# Fitting a nanobody to elongation factor P

Let's begin with the surface our binder covers: a patch of strands and neighboring loops that mixes hydrophobic side chains with small polar and charged ones. It belongs to elongation factor P from Sphingomonadaceae, and our binder is a nanobody of 124 residues. Every structure and binding outcome here comes from computation, not measurement.

The target sequence, possibly a single domain: MLLALSLAAAAPPAFAVPGGEIGTLPTGRYQCERQDDATGLVSIRIPEGDFRVRASSSYAAEGKRGSYLLTGDHMVMTSGPFEGRAFRRASYGSLREIGSSGEPGKVRCVLGMRVMP

The starting nanobody: QVQLQESGGGLVQAGGSLRLSCAASGRISSTFAMGWFRQAPGKEREFVATVFRSGGLTVYADFVKGRFTLSRDNAKNMVYLQMNSLKPEDTAVYYCGAIDVDTGSFANLEDYYWGQGTQVTVSS

Numbering runs sequentially along each chain, with no antibody scheme. At the outset, the binder's CDR2 lies along target P13 to V17 and reaches T78 and E83. Its CDR3 meets target S56, S57 and S67 to L69, while its framework covers target V17, I22 and L69. Each design is built on, and compared with, the best so far, which I'll call the working design.

## 1. G56->S + T58->L + D102->S

In CDR2, G56 grazes target E83, and T58 makes backbone hydrogen bonds with target P13 and F15. In CDR3, D102 brushes target R65. Here's my read of the prediction: probably no real difference in affinity.

L58 keeps those bonds and adds contact with target P12 and A14, and S56 skims the same area. But S102 has no lasting partner, and binder F106 loses its backbone bond to target S57. Gains and losses may cancel. We stay with the starting design.

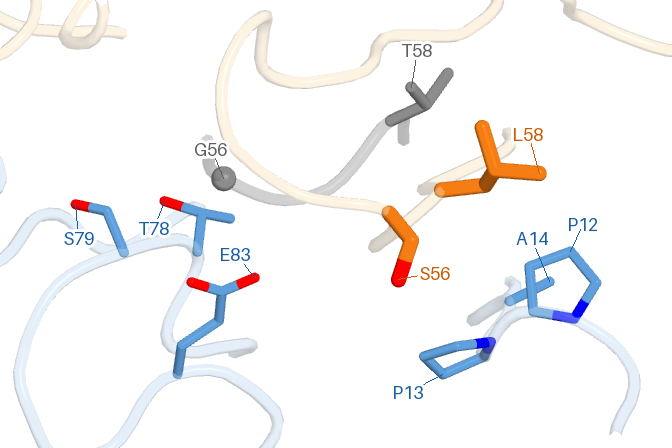
T58->L and G56->S near target P12, P13, A14 and E83, with old side chains in gray, new ones in orange and target residues in blue. Only one of the repeated predictions is pictured each time, with dashes for its possible hydrogen bonds; only those that persist from model to model count as bonds in the text.

## 2. F52->I + S54->R + E110->A

F52, in CDR2, rests against target T78, while S54 and the CDR3 residue E110 make no consistent contact. What this variant is predicted to do to binding is improve it.

I52 still meets T78, R54 just reaches target E83, and A110 stays clear. The binder also repositions: its L57 trades target P13 and F15 for G84, its V59 gains V76, and its F47 trades V17 for T71. A better seat on the strands may explain the gain, though I can't credit any single replacement. All three enter the working design.

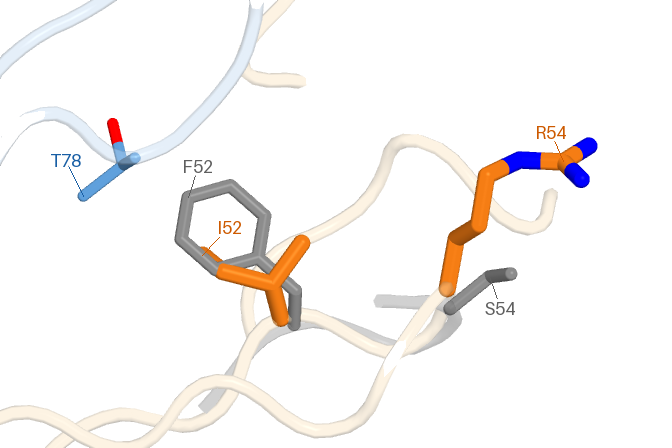
F52->I and S54->R with target T78, the old binder superimposed on the new pose.

## 3. I52->N + S105->Y + A107->S

I52 touches target T78. In CDR3, S105 sits against target S56 and hydrogen-bonds to S57, while A107 lightly contacts target I22 to T24 and S57. The complex with this variant is predicted to hold together far less tightly than with the working design.

No reliable placement emerges, so I have no new contacts to describe. Asparagine may spoil a hydrophobic contact, or tyrosine may crowd a spot that suits serine, but we can't separate the causes. We keep none of them.

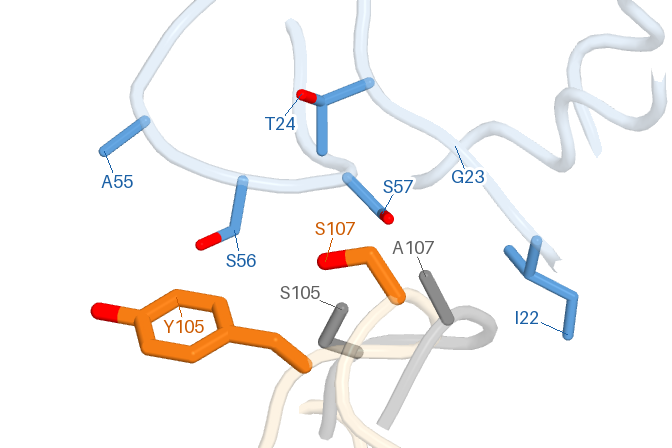
A107->S and S105->Y beside target I22 to T24 and A55 to S57.

## 4. F32->M

F32 belongs to CDR1 and has no regular contact with the target. If I had to sum up the prediction for F32->M in a word, it'd be better.

Methionine doesn't engage the target either, although the binder's framework F63 now meets target G20. The effect may be indirect, with a more flexible side chain letting nearby loops settle, but the contacts don't establish that. M32 joins the working design.

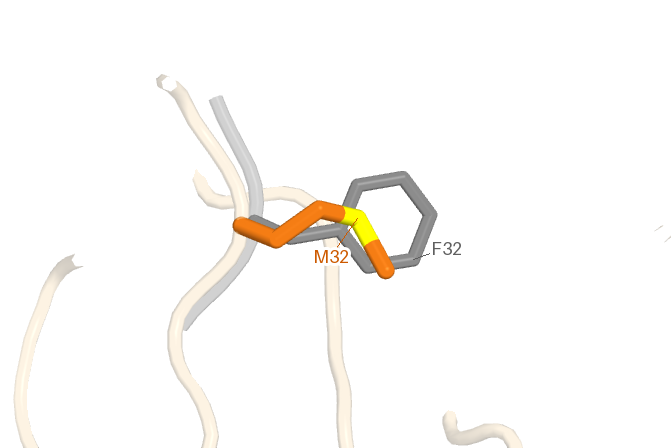
F32->M, with no target residue near enough to be drawn.

## 5. L57->T

L57, in CDR2, lies against target V76 and G84. In the model, L57->T appears to impair binding severely.

Threonine only grazes V76. It is shorter and more polar than leucine, so it probably can't cover this nonpolar patch. Leucine stays.

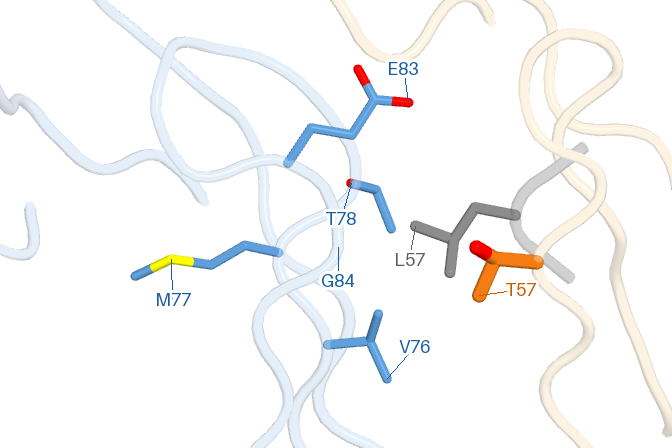
L57->T facing target V76, T78, E83 and G84.

## 6. L57->G

Now the same leucine, spanning target V76 and G84, gives way to a residue with no side chain. Predicted engagement of the target wanes sharply.

G57 holds no contact. Binder R53 picks up a salt bridge with target E83, but an exposed ion pair is probably a poor substitute for hydrophobic packing, and glycine may loosen the loop too. The working design is unchanged.

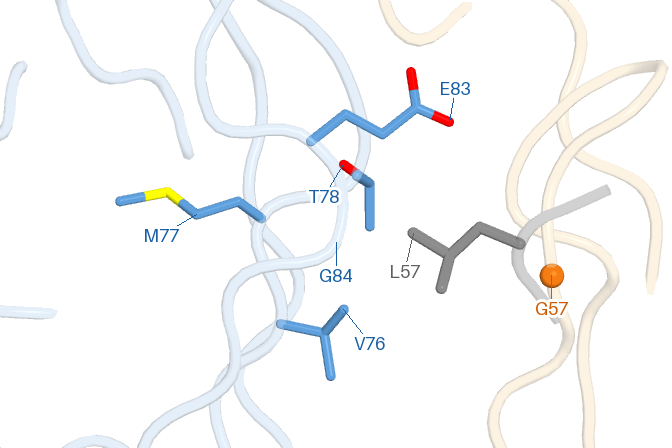
L57->G alongside target V76 to T78, E83 and G84.

## 7. L57->R + D102->G + S105->G

Besides L57 on target V76 and G84, this design alters D102, which has a backbone hydrogen bond with target R65, and S105, which meets target S56 and bonds to S57. My read of the prediction: probably a large loss in affinity.

The model can't place this variant with any certainty. A charge on the nonpolar patch could be responsible, as could the extra flexibility of two glycines in CDR3. We set all three aside.

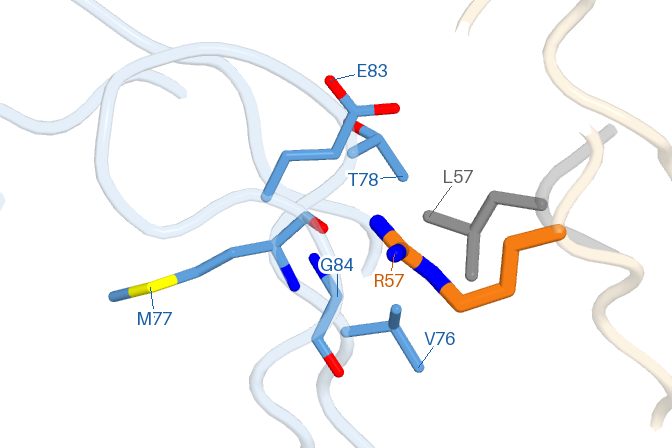
L57->R near target V76, T78, E83 and G84, with the variant overlaid on the earlier design's pose.

## 8. V59->L

V59, in CDR2, nestles against target L69 and V76. What V59->L does to predicted binding is reduce it greatly.

Leucine keeps both partners and adds target F15, but the binder moves and its L57 comes off V76. I infer that the longer side chain displaces an important neighbor, so hydrophobicity alone isn't enough here. We keep valine.

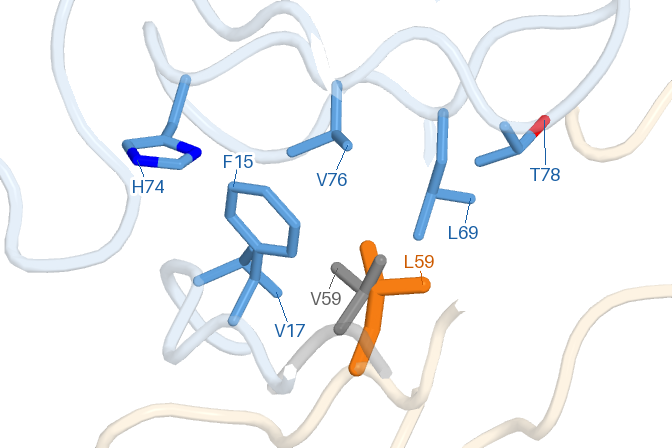
V59->L among target F15, L69, V76 and T78.

## 9. V101->A

V101, in CDR3, makes a backbone hydrogen bond with target R65. The complex with the V101->A variant is expected to be less tight than with the working design.

The backbone of A101 bonds to target S67 and S79 instead, and binder F106 swaps target Y68 for S67. Those exchanges don't clearly explain the loss; perhaps valine's branched side chain helps shape the loop. V101 remains.

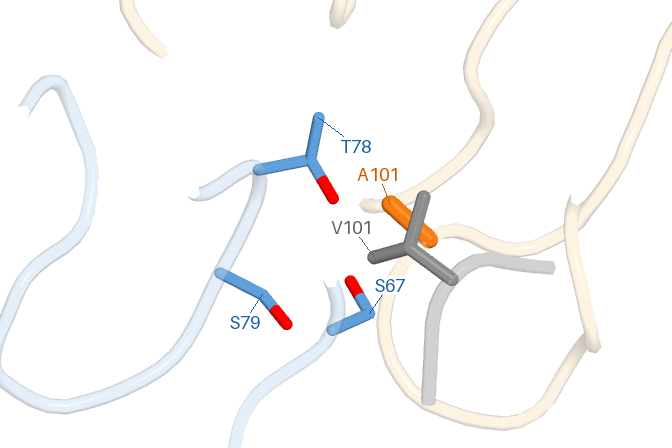
V101->A next to target S67, T78 and S79.

## 10. G55->S

Back in CDR2, G55 has no steady partner on the target. In a word, the computed result for G55->S is better.

Serine hydrogen-bonds to target E83, although binder D102 gives up its backbone bond to target R65. A hydroxyl is a good donor for a carboxylate, and that added bond is the likely source of the gain. S55 goes into the working design.

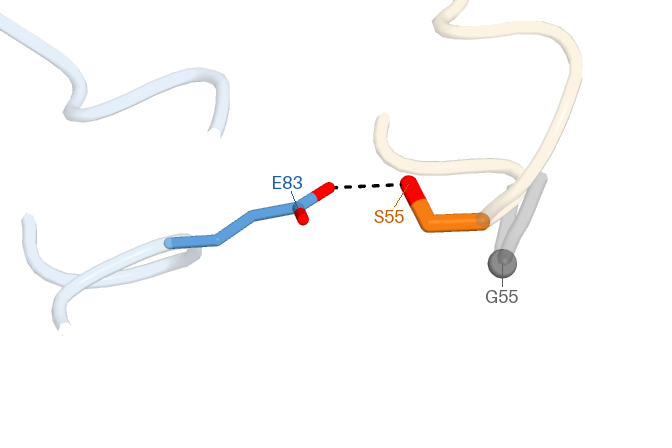
G55->S shown with target E83.

## 11. S55->R

Here we replace that serine, hydrogen-bonded to target E83, with a positively charged residue. Computationally, S55->R appears to impair binding.

R55 lies against E83 and forms a salt bridge, as does binder R54. Binder V101 and D102 also gain backbone bonds to target S67 and R65, so the contacts alone don't account for the loss. Possibly a long arginine costs more to order and desolvate, especially beside the binder's R53 and R54. We keep serine.

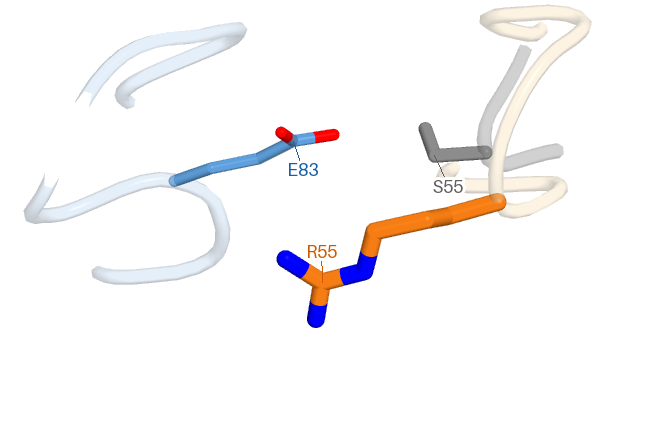
S55->R shown with target E83.

## 12. L57->F

L57 now contacts target V76, E83 and G84, and we put an aromatic ring in its place. Modelled engagement of the target falls off steeply.

Phenylalanine keeps these partners and adds target P13, F15 and T78. However, the binder changes position, and its T58 and F47 resume their starting contacts. Binder I52 leaves T78, F47 leaves target T71, and S55 loses its bond to E83. The ring seems too bulky for the favored arrangement, so leucine stays.

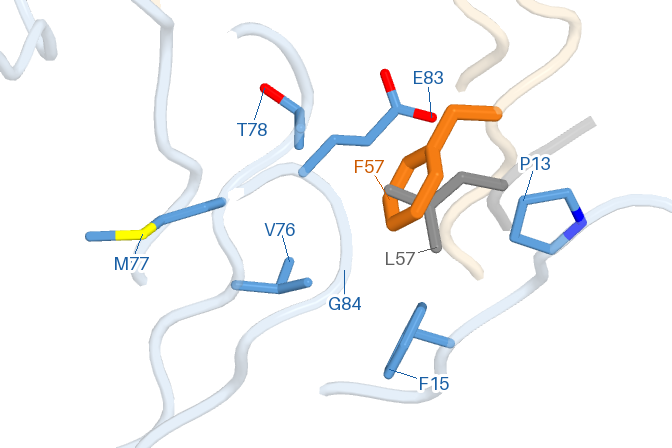
L57->F amid target P13, F15, V76, T78, E83 and G84.

## 13. Y112->G

Y112, late in CDR3, has only a glancing contact with target I22. My read on Y112->G, as modelled: probably a loss in affinity.

Glycine makes no contact. Binder S105 loses its bond to target S57 and F106 leaves target Y68, even as R54 gains a salt bridge to target E83 and V101 bonds to target S67 and S79. The tyrosine may support the loop's shape more than it grips the target. We retain it.

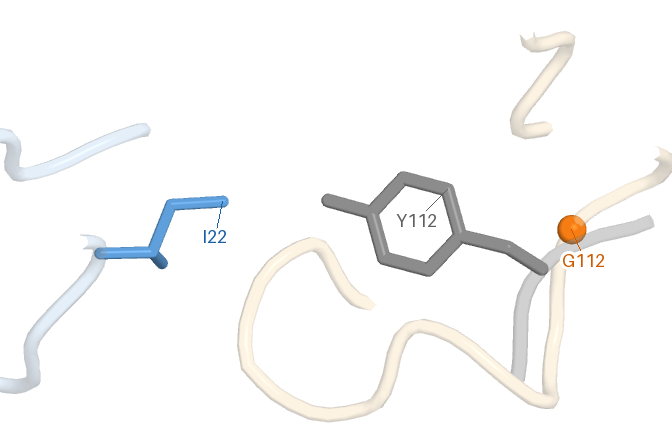
Y112->G near target I22.

## 14. S55->G + G56->S + T58->I

Of these CDR2 residues, S55 hydrogen-bonds to target E83, while G56 and T58 have no persistent contact. What this combination is expected to do to binding is weaken it substantially.

None of the new residues engages the target. Losing the E83 bond probably contributes, given design 10, and the other replacements may strain the loop, but their shares are unknown. None is carried forward.

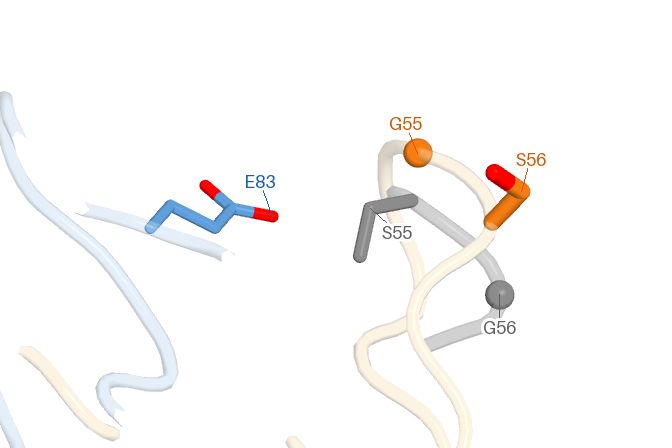
S55->G and G56->S near target E83.

## 15. F106->L

F106, in CDR3, lies over target Y68, L69 and T78. The complex with the F106->L variant is predicted to be about as tight as with the working design.

Leucine keeps L69 and T78 but not Y68. Binder S105 loses its bond to target S57, while binder V101 gains a backbone bond to target S67 and contact with S79. Hydrophobic coverage seems to matter more here than the ring itself. With no clear gain, we stay with F106.

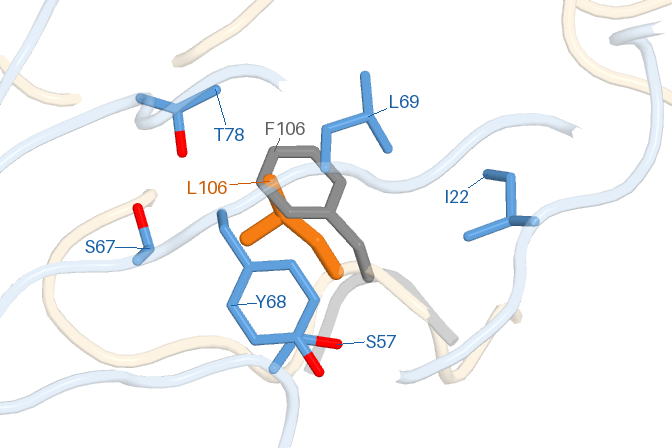
F106->L with target S57, S67, Y68, L69 and T78.

## 16. A107->P

Next door, the backbone of A107 hydrogen-bonds to target S57. Summed up briefly, the prediction for A107->P is much worse.

No dependable binding arrangement comes out. Proline has no backbone NH to donate and restricts the chain's geometry, and either property could disrupt this part of CDR3. Alanine stays.

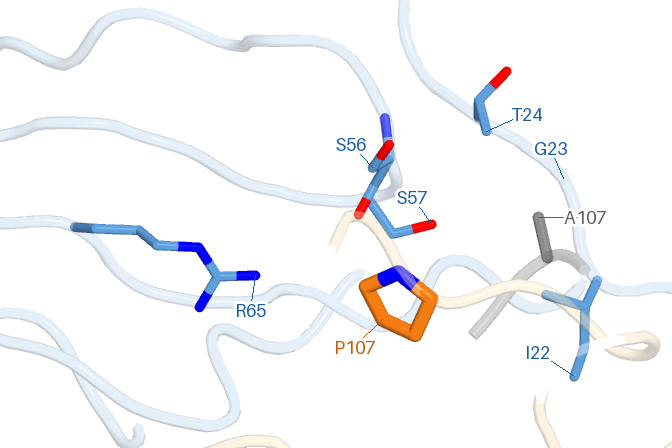
A107->P near target I22, S56, S57 and R65, with the variant superimposed on the earlier design's pose.

## 17. L57->A

This time L57, resting on target V76, E83 and G84, is trimmed to a methyl group. L57->A appears, in the prediction, to impair binding heavily.

Alanine makes no lasting contact, and a new backbone bond between binder V101 and target S67 doesn't compensate. Together with threonine, glycine and phenylalanine, this suggests that the site needs a hydrophobic side chain close to leucine's size and shape. We keep L57.

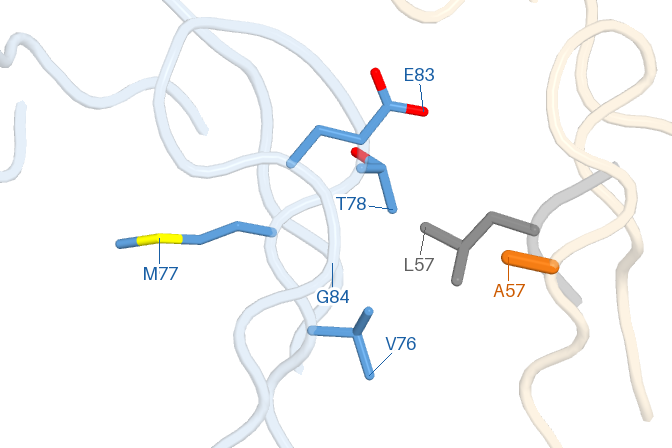
L57->A opposite target V76 to T78, E83 and G84.

## What this target wants

The best overall is design 10, which carries F32->M + F52->I + S54->R + G55->S + E110->A. It has a confidently modelled interface and is predicted to bind far better than the starting nanobody.

Its sequence: QVQLQESGGGLVQAGGSLRLSCAASGRISSTMAMGWFRQAPGKEREFVATVIRRSGLTVYADFVKGRFTLSRDNAKNMVYLQMNSLKPEDTAVYYCGAIDVDTGSFANLADYYWGQGTQVTVSS

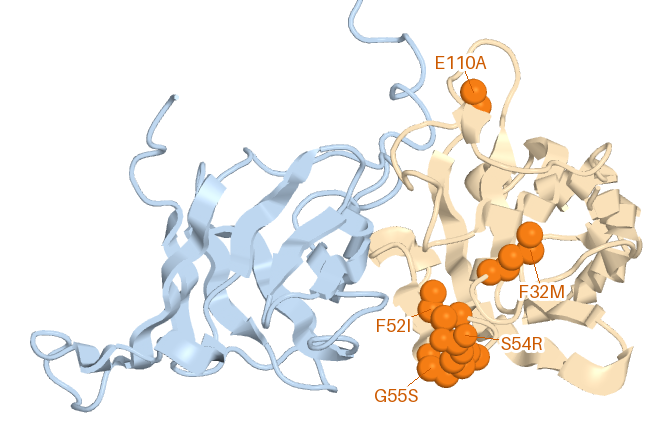
The whole final complex, with the target in pale blue, the binder in pale orange and side chains that differ from the start as orange spheres.

The predictions favor closely fitted hydrophobic side chains in CDR2: leucine at 57 on target V76 and G84, valine at 59 on target L69 and V76, and isoleucine at 52 on target T78, though that last choice is never tested alone. At 55, they favor a small hydrogen-bond donor for target E83, with serine ahead of both glycine and arginine.

In CDR3, they favor phenylalanine or leucine at 106 over target L69 and T78, with the binder's S105 and A107 bonded to target S57. Binder V101 and Y112, and M32 in CDR1, seem to help indirectly. The framework completes the interface, untested by these replacements: binder F37 and F47 cover target I22, F63 meets target P18 and G20, and D62 pairs with target R88.

The predictions argue against smaller or aromatic residues at binder position 57, leucine at 59, proline at 107, and trimming 101 or 112. They also caution against chasing extra contacts or salt bridges, especially when the new side chain dislodges its neighbors.